A tryptophan on a β-strand marked one end of the binding site on the chloroplastic protein CutA from Arabidopsis thaliana. From there the site ran across an acidic loop to a group of helices, and an antibody Fv was edited against this surface. All structures and binding effects described here were predicted by computation, and none was measured in the laboratory.

Target sequence: MEESSKTVPSIVVYVTVPNREAGKKLANSIVQEKLAACVNIVPGIESVYEWEGKVQSDSEELLIIKTRQSLLEPLTEHVNANHEYDVPEVIALPITGGSDKYLEWLKNSTRN

Starting Fv: VH: QVQLVQSGAEVKKPGASVKVSCKASGYKFIKYGIHWVRQAPGQGLEWMGRIFIRLGTAKYAPRLQDRVTMTRDTSTSTVYMELSSLRSEDTAVYYCARRSSGLDFYWGQGTTVTVSS VL: DVVMTQSPLSLPVTLGQPASISCKSSQSLVTPSGTTNLNWFQQRPGQSPRRLIYEASNRDSGVPDRFSGSGSGTDFTLKISRVEAEDVGVYYCMQNLQGLLTFGQGTRLEIK

This is the structural model for those sequences.
Amino acid sequence: MEESSKTVPSIVVYVTVPNREAGKKLANSIVQEKLAACVNIVPGIESVYEWEGKVQSDSEELLIIKTRQSLLEPLTEHVNANHEYDVPEVIALPITGGSDKYLEWLKNSTRN
Amino acid sequence: QVQLVQSGAEVKKPGASVKVSCKASGYKFIKYGIHWVRQAPGQGLEWMGRIFIRLGTAKYAPRLQDRVTMTRDTSTSTVYMELSSLRSEDTAVYYCARRSSGLDFYWGQGTTVTVSS
Amino acid sequence: DVVMTQSPLSLPVTLGQPASISCKSSQSLVTPSGTTNLNWFQQRPGQSPRRLIYEASNRDSGVPDRFSGSGSGTDFTLKISRVEAEDVGVYYCMQNLQGLLTFGQGTRLEIK
């Protein structure tokens, strides 16, 4: 059971945002709701994709969200409700290991 | 800067249809959906639906789903809302709107549609 | 089909006095993950609606602290601790459960 462990299964979630203001608002609300322990805001990303036969490029920012695996669904709901894109990117990667004290802090900083 | 510029006022008879346009500028059109909201005289706001621009699909308020169609033209960055079988109670100001950061919206200037016999 | 019911529909208030607006939904606005999908908007005369409160109780950026939201489930309240002249307008509650939006009827706040 999770109560017998100082850490829990954890994930890194990537969310792209159109600019720093959007990124700050979303990151702050995610942390305030305890949906994540930490959100890094990475400026200066270039998103390249194809649309209608043409390669497109967007300047965006990346949120790197560290949280519990069990919070992926409510985090996704929060992002969908608070993101200005109609189909925001919310994709998760497992944290397969890390420093025990950091992962313990992650558990203690997030919703049960 | 984000702008949503709507087509001009319309006067229609009952049973006709109206098609209101909303031209978007100042942002990457395919990244954001467009909502339509109307406000009848002396009444509150009524959400009509939204269109997902990238997919071209829409979700409509159940009350209106048999009479409303939303489409887009990505080459002109324009969204259209068509309401058929008009009734006098469809007289309203019609707004297009795009999400801003968080849950707020950028609003078009509104299009007055008057349905009268 | 969520129905949102506001009261009062007309709210005359003396400058500097408190104001309170009630919003009731026909069903719970709390998702299984615990997110409350209730927002408050202000529409000043001749202007587009502006969001004040999200997730029932969180003030949006730039909203004065005299505005507060409370409630859970089906019953929600917007309070203005000291009404100022700039607060004149129509206030709407709005739910966005499952991607469908519903506004309350609106409450017209006026200075008497």

Numbering is sequential along each chain and follows no antibody scheme. Antibody residues are marked heavy or light, and unmarked residues belong to CutA. Each design was compared with its parent sequence, the best found up to that point.

The first design combined heavy K31R with light T35A and N37Y. In CDR-H1, the lysine had formed salt bridges with D58 and E60 and rested against Y49 and Y85; light T35 had only grazed E77, and light N37 had no stable partner. The design ranked slightly better and became the parent sequence. The arginine preserved the salt bridges, while light Y37 reached A81. That added packing may have helped, although no edit was isolated.

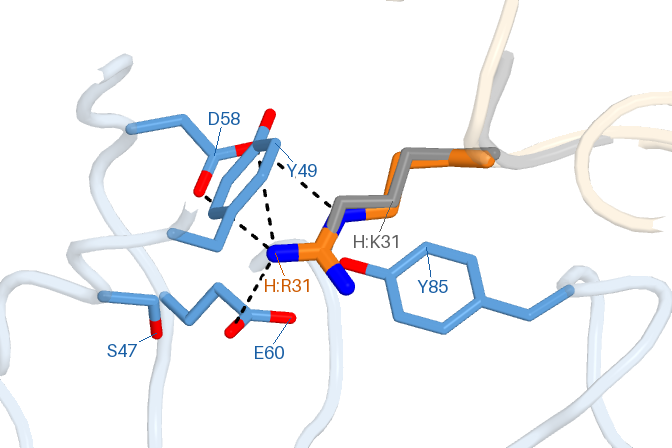
Heavy K31R, with the old side chain in gray, the new one in orange, and target residues including Y49, D58, E60 and Y85 in blue. The close-ups each come from a single predicted structure, whose polar contacts are dashed; the text counts only contacts that most of the models share.

Heavy R50K was then joined by light N96Y and the reversion light Y37N. Heavy R50 had skimmed D86, while A81 had been touched firmly by light Y37 and faintly by light N96. The ranking hardly moved, and the edits were dropped. Light Y96 took over the packing against A81, so one tyrosine may have compensated for the other.

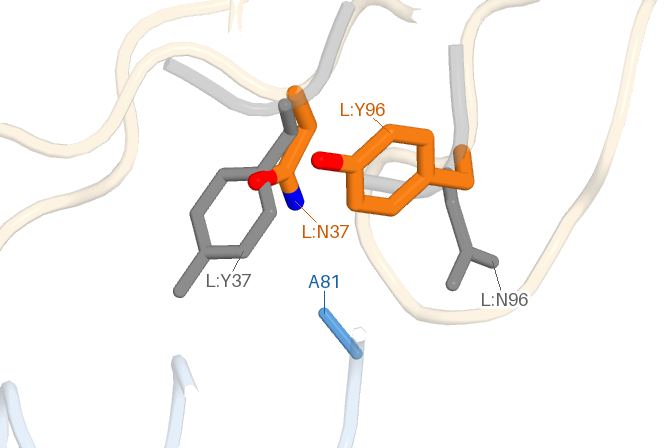
Light Y37N and N96Y beside target A81, with the old binder laid onto the new pose.

The next design carried heavy R31Y, I53Y and S101M. The arginine had paired with D58 and E60, while the isoleucine and serine had bonded through their backbones to D86 and E84, respectively. Together the edits were predicted to be harmless, but they were not adopted. Heavy Y31 hydrogen-bonded to D58, heavy Y53 kept the backbone bond, and heavy M101 lay against E21, A22 and K25. New packing possibly balanced the loss of the arginine's salt bridges.

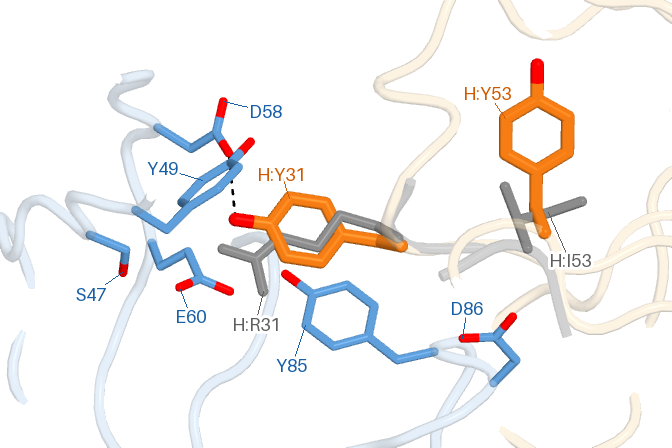
Heavy R31Y and I53Y among target Y49, D58, E60, Y85 and D86.

Heavy F52S and G102F removed a phenylalanine that had leaned on D86 and placed another in CDR-H3, where glycine had made no lasting contact. The modelled interface improved, and both edits were retained. Heavy S52 hydrogen-bonded to D86, while heavy F102 settled against K25, L26, S29 and N82 and formed a backbone bond with N82. Heavy R50 also gained a salt bridge to D86. Either edit could have contributed, since a hydroxyl suits a carboxylate and a ring covers surface that glycine leaves bare.

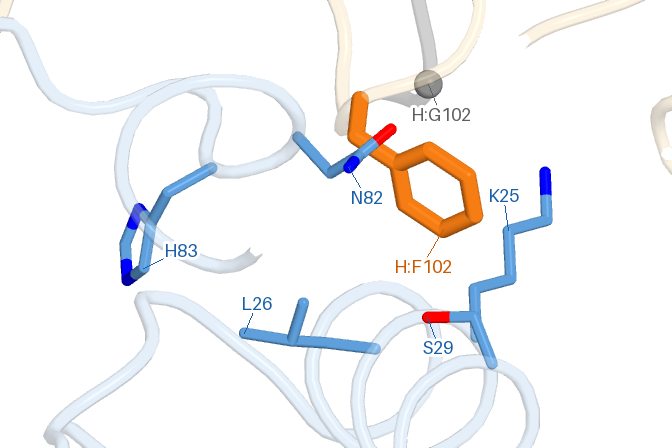
Heavy G102F with target K25, L26, S29, N82 and H83.

Heavy K28S, made alone, shortened a CDR-H1 lysine that lay against D58 without a salt bridge in this parent sequence. The result was a predicted gain, which was carried forward. The serine hydrogen-bonded to D58, suggesting that a short polar group fitted here better than a long, flexible cation.

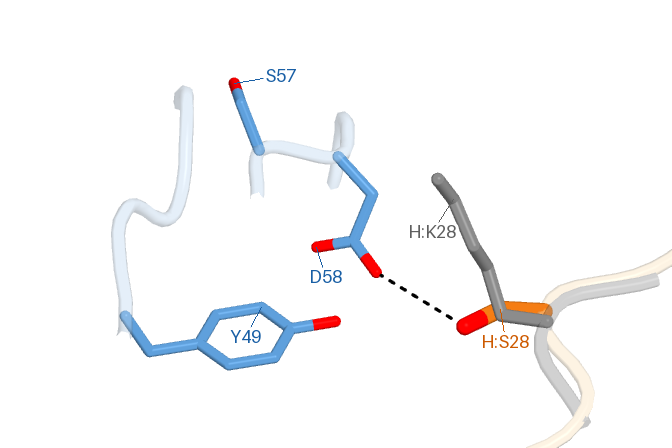
Heavy K28S near target Y49, S57 and D58.

Heavy R99K was next combined with light L100S and L101I. The CDR-H3 arginine had hydrogen-bonded to the backbone of N80, A81 and H83, whereas neither leucine had engaged the target consistently. This design was predicted to bind worse and was discarded. The lysine rested against E84 without those bonds, the Fv shifted, and heavy F102 lost touch with L26 and S29. The missing bonds were a plausible cause, though the light edits might also have disturbed loop support.

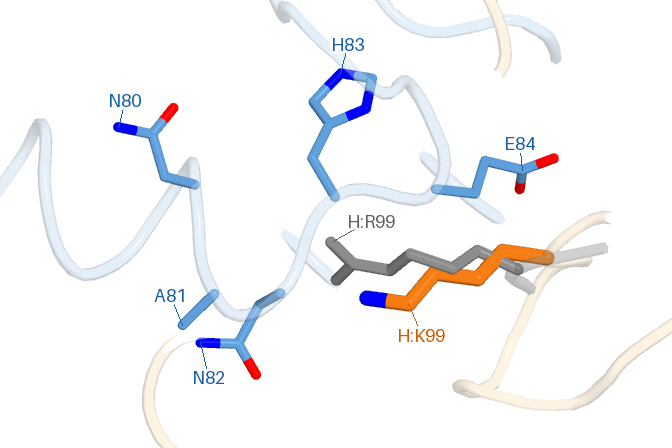
Heavy R99K alongside target N80 to E84.

Light T31S removed a methyl group from a CDR-L1 threonine that hydrogen-bonded to E77. The predicted effect was neutral, and the parent sequence stood. Serine made the same bond, so the methyl group appeared dispensable.

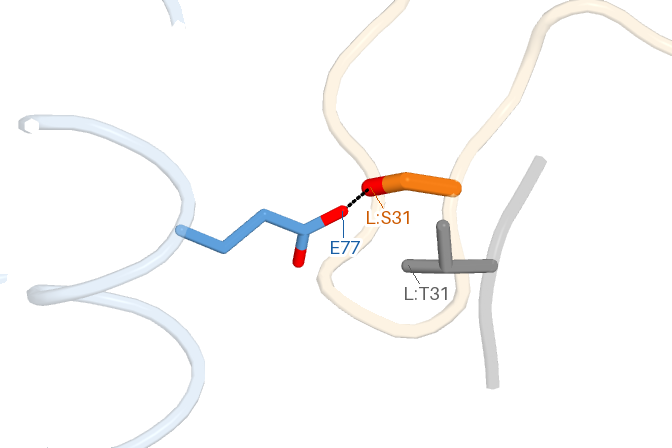
Light T31S next to target E77.

In CDR-H2, heavy R50Y replaced the arginine that had formed a salt bridge with D86. The design ranked about level and was not kept. Tyrosine scarcely reached D86, implying that this charge pair mattered little, perhaps because heavy S52 and the heavy I53 backbone already bonded to the aspartate.

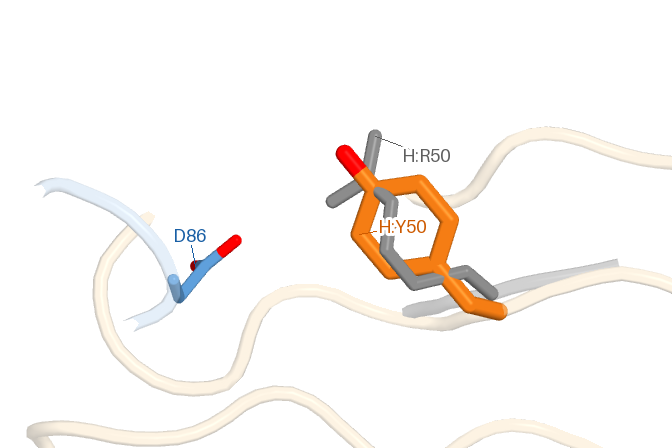
Heavy R50Y next to target D86.

Heavy R99K was then made on its own, again replacing the arginine bonded to the backbone of N80, A81 and H83. The modelled interface deteriorated, so arginine stayed. Lysine touched E84 and retained only the H83 bond. Because the charge was unchanged, the loss probably reflected geometry: a broad guanidinium group can span backbone carbonyls that a compact ammonium group cannot.

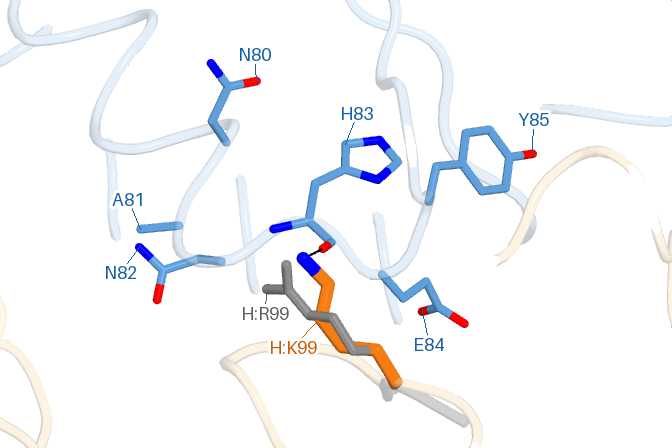
Heavy R99K with the target segment from N80 to Y85.

Heavy S28N put an amide in place of the hydroxyl bonded to D58. Predicted binding was essentially unchanged, and serine remained. Asparagine bonded to both Y49 and D58 without a net benefit, consistent with a position that accepted either small polar residue.

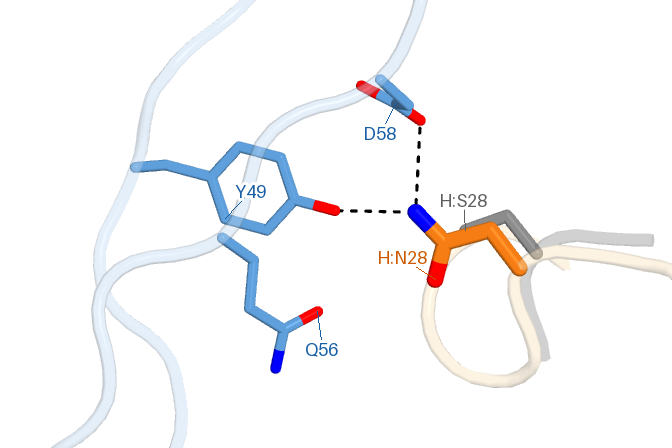
Heavy S28N among target Y49, Q56 and D58.

Nearby, heavy I30T altered an isoleucine that had rested against Y49 and W51. A slight predicted gain made this the new parent sequence. Threonine kept only the W51 contact, so the contacts did not explain the improvement.

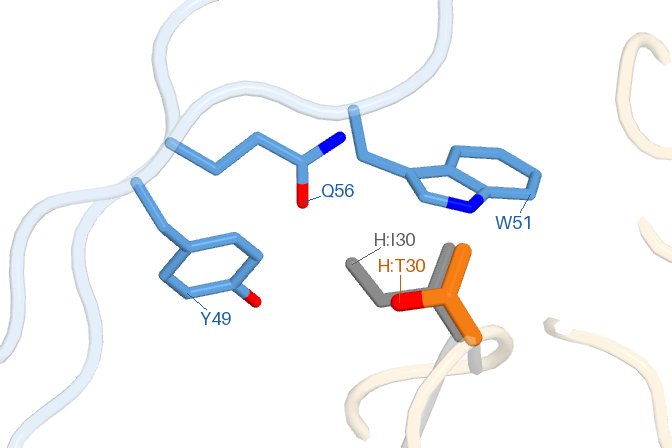
Heavy I30T beside target Y49, W51 and Q56.

Heavy G33H and R54I were introduced with light Y37W. The glycine had brushed D86 and the arginine had lain against W51, while the tyrosine by now hydrogen-bonded to E77 and H78 and also touched A81 and N82. The combination was predicted to be harmful and was rejected. Heavy H33 bonded to D86 and heavy I54 met W51 and D86, but light W37 kept only A81. Losing the tyrosine hydroxyl may have been costly, as may crowding around D86.

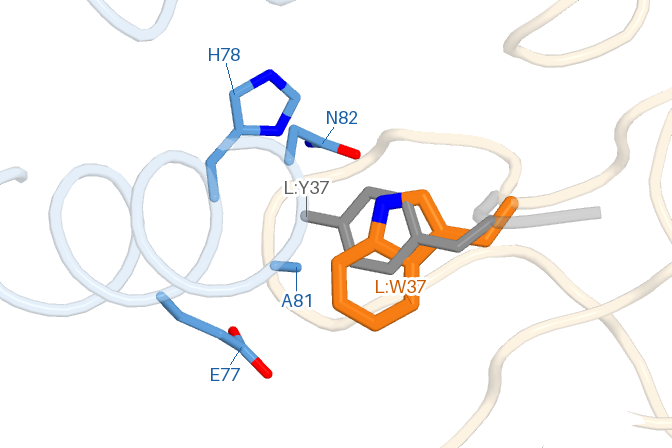
Light Y37W with target E77, H78, A81 and N82.

Another design brought together heavy Y32H, heavy R99H and light S33R. The tyrosine had contacted E84 and Y85, the arginine had held the backbone of N80, A81 and H83, and the serine had sat against L35, bonding to H78 and R111. The predicted loss was large, and nothing was retained. Heavy H32 stayed against E84 and Y85, but heavy H99 made none of the arginine's bonds, and heavy R98 lost its salt bridge to E84. Light R33 paired with E77 yet approached the positively charged R111. A loosened hold on the acidic loop and charge repulsion may both have contributed.

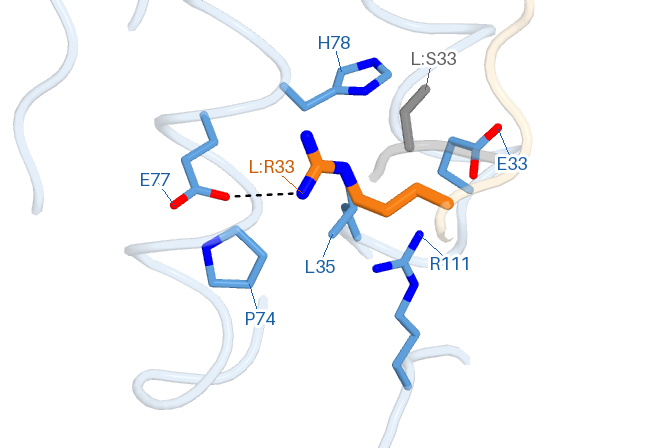
Light S33R among target L35, E77, H78 and R111, with the old binder laid onto the new pose.

Heavy R99K was also paired with heavy S100G, changing both the backbone-binding arginine and a serine in marginal contact with E84. The design ranked alongside the parent sequence and did not replace it. Here lysine bonded to the backbone of H83 and Y85. Given that lysine alone had ranked worse, the flexible neighbouring glycine may have let it find a compensating position.

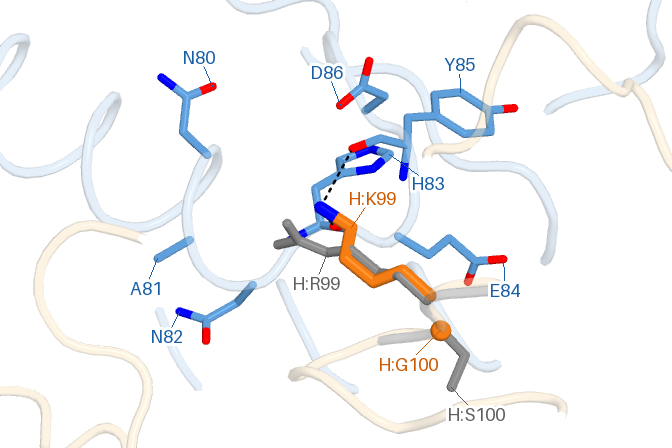
Heavy R99K and S100G along target N80 to D86.

Light G34Q added a side chain where glycine had lightly touched E33 and R111. The edit was predicted to be harmless but was left out. Glutamine only grazed R111, as might be expected at the rim of an interface.

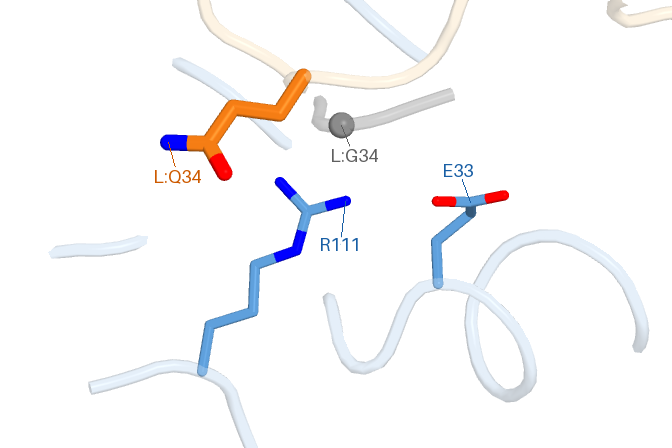
Light G34Q near target E33 and R111.

Heavy S100G and S101V were then combined with light P32R. Heavy S100 had skimmed E84, heavy S101 had hydrogen-bonded to it, and the proline had rested on P74. The design was predicted to bind better and became the parent sequence. Heavy V101 met A22 and K25, while light R32 formed salt bridges with E73 and E77 and a backbone bond to R111; the glycine made little contact. Nonpolar packing and charge pairing were both plausible sources of the gain, but their shares could not be separated.

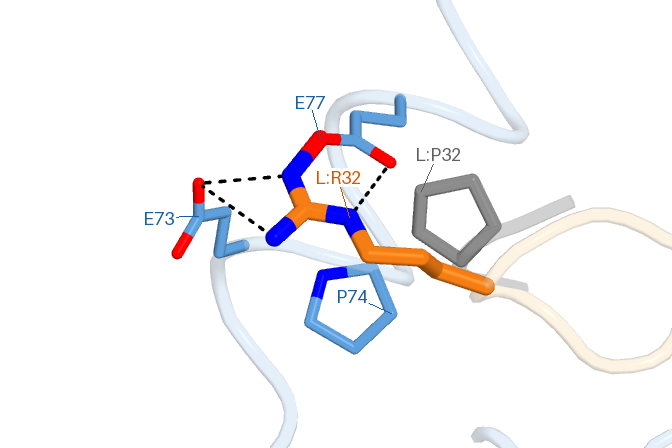
Light P32R with target E73, P74 and E77.

Heavy L103V was tested with light S33R and N96F. The leucine had lain just within reach of A81 and N82, the serine had engaged L35, H78 and R111, and the asparagine had bonded to the A81 backbone. The design ranked worse and was set aside. Heavy V103 and light F96 made only faint contacts. Light R33 paired with E77, but light R32 lost its salt bridges, suggesting that the adjacent arginines competed for one acidic patch.

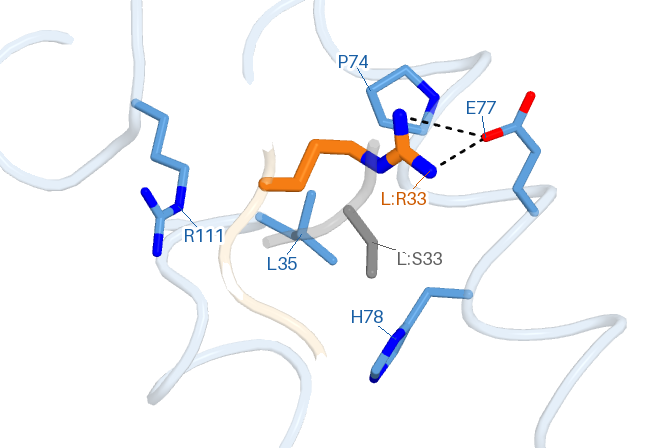
Light S33R beside target L35, P74, E77, H78 and R111.

Light T31A and N96Y replaced a threonine that no longer had a stable partner and the CDR-L3 asparagine bonded to A81. The modelled interface improved, and both edits were kept. Alanine remained disengaged, whereas tyrosine lay against N82 and hydrogen-bonded to it, taking over that contact from light Y37. Its hydroxyl, absent from phenylalanine, may have mattered. However, light N96Y was never isolated and had earlier been part of a neutral design, so any benefit may have depended on its neighbours.

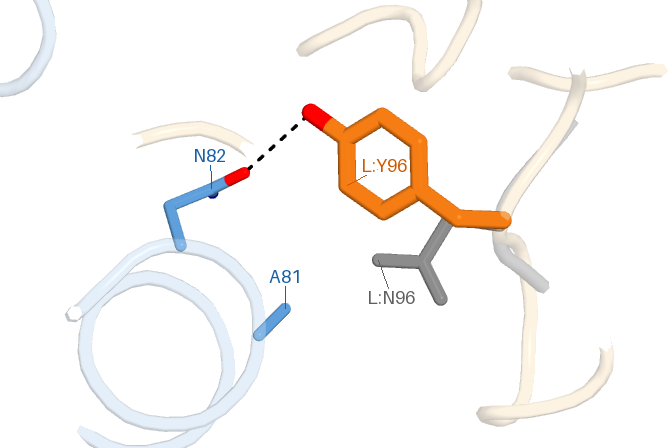
Light N96Y beside target A81 and N82.

Heavy T30W enlarged the residue that touched W51. The ranking was about the same, and threonine was retained. Tryptophan reached both Y49 and W51, but heavy R31 lost its packing against Y49, so the ring may merely have exchanged one contact for another.

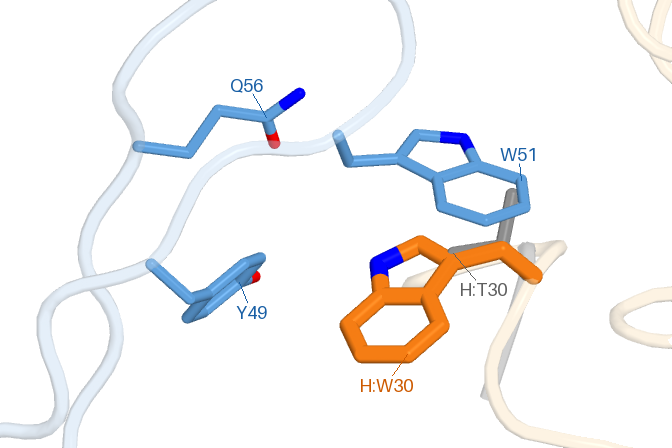
Heavy T30W among target Y49, W51 and Q56.

The best design overall was therefore the one that introduced light T31A and N96Y. It also carried heavy K28S, I30T, K31R, F52S, S100G, S101V and G102F, together with light P32R, T35A and N37Y. It ranked far better than the starting Fv, and its interface was predicted with confidence.

Final Fv: VH: QVQLVQSGAEVKKPGASVKVSCKASGYSFTRYGIHWVRQAPGQGLEWMGRISIRLGTAKYAPRLQDRVTMTRDTSTSTVYMELSSLRSEDTAVYYCARRGVFLDFYWGQGTTVTVSS VL: DVVMTQSPLSLPVTLGQPASISCKSSQSLVARSGATYLNWFQQRPGQSPRRLIYEASNRDSGVPDRFSGSGSGTDFTLKISRVEAEDVGVYYCMQYLQGLLTFGQGTRLEIK

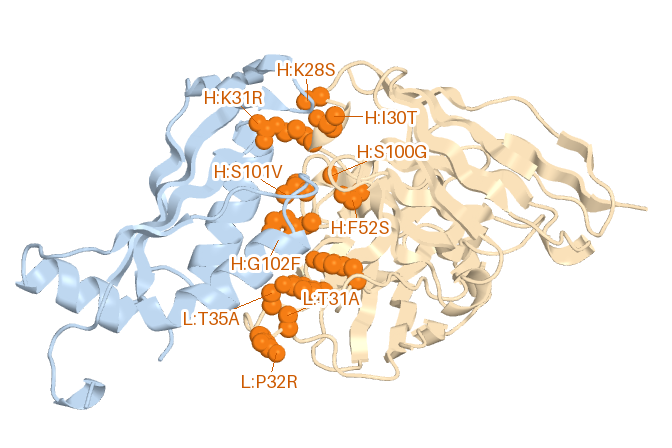
The whole final complex, with the target in pale blue, the binder in pale orange and side chains that differ from the start as orange spheres.

Taken together, the predictions favored a binder centred on the target segment from N80 to D86. Arginine at heavy 99 bonded to its backbone, arginine at heavy 98 paired with E84, and a small hydroxyl at heavy 52 met D86. Tyrosines at light 37 and 96 supplied packing and hydrogen bonds around H78, A81 and N82. Against the helix from A22 to S29, the preferred designs placed a nonpolar residue at heavy 101 and an aromatic ring at heavy 102, while arginine at light 32 matched E73 and E77. Several of these residues arrived in combinations, so their individual worth remained an inference.

On the strand side, the predictions favored a small polar residue over lysine at heavy 28, and threonine slightly over isoleucine at heavy 30, beside W51. Arginine at heavy 31 paired with D58 and E60, although tyrosine was tolerated in one combination. The predictions argued most directly against replacing heavy R99, where lysine broke even only with an adjacent glycine. Less directly, they disfavored arginine at light 33 and the set of heavy G33H, heavy R54I and light Y37W. Extra bulk at heavy 30 or light 34 brought no predicted benefit.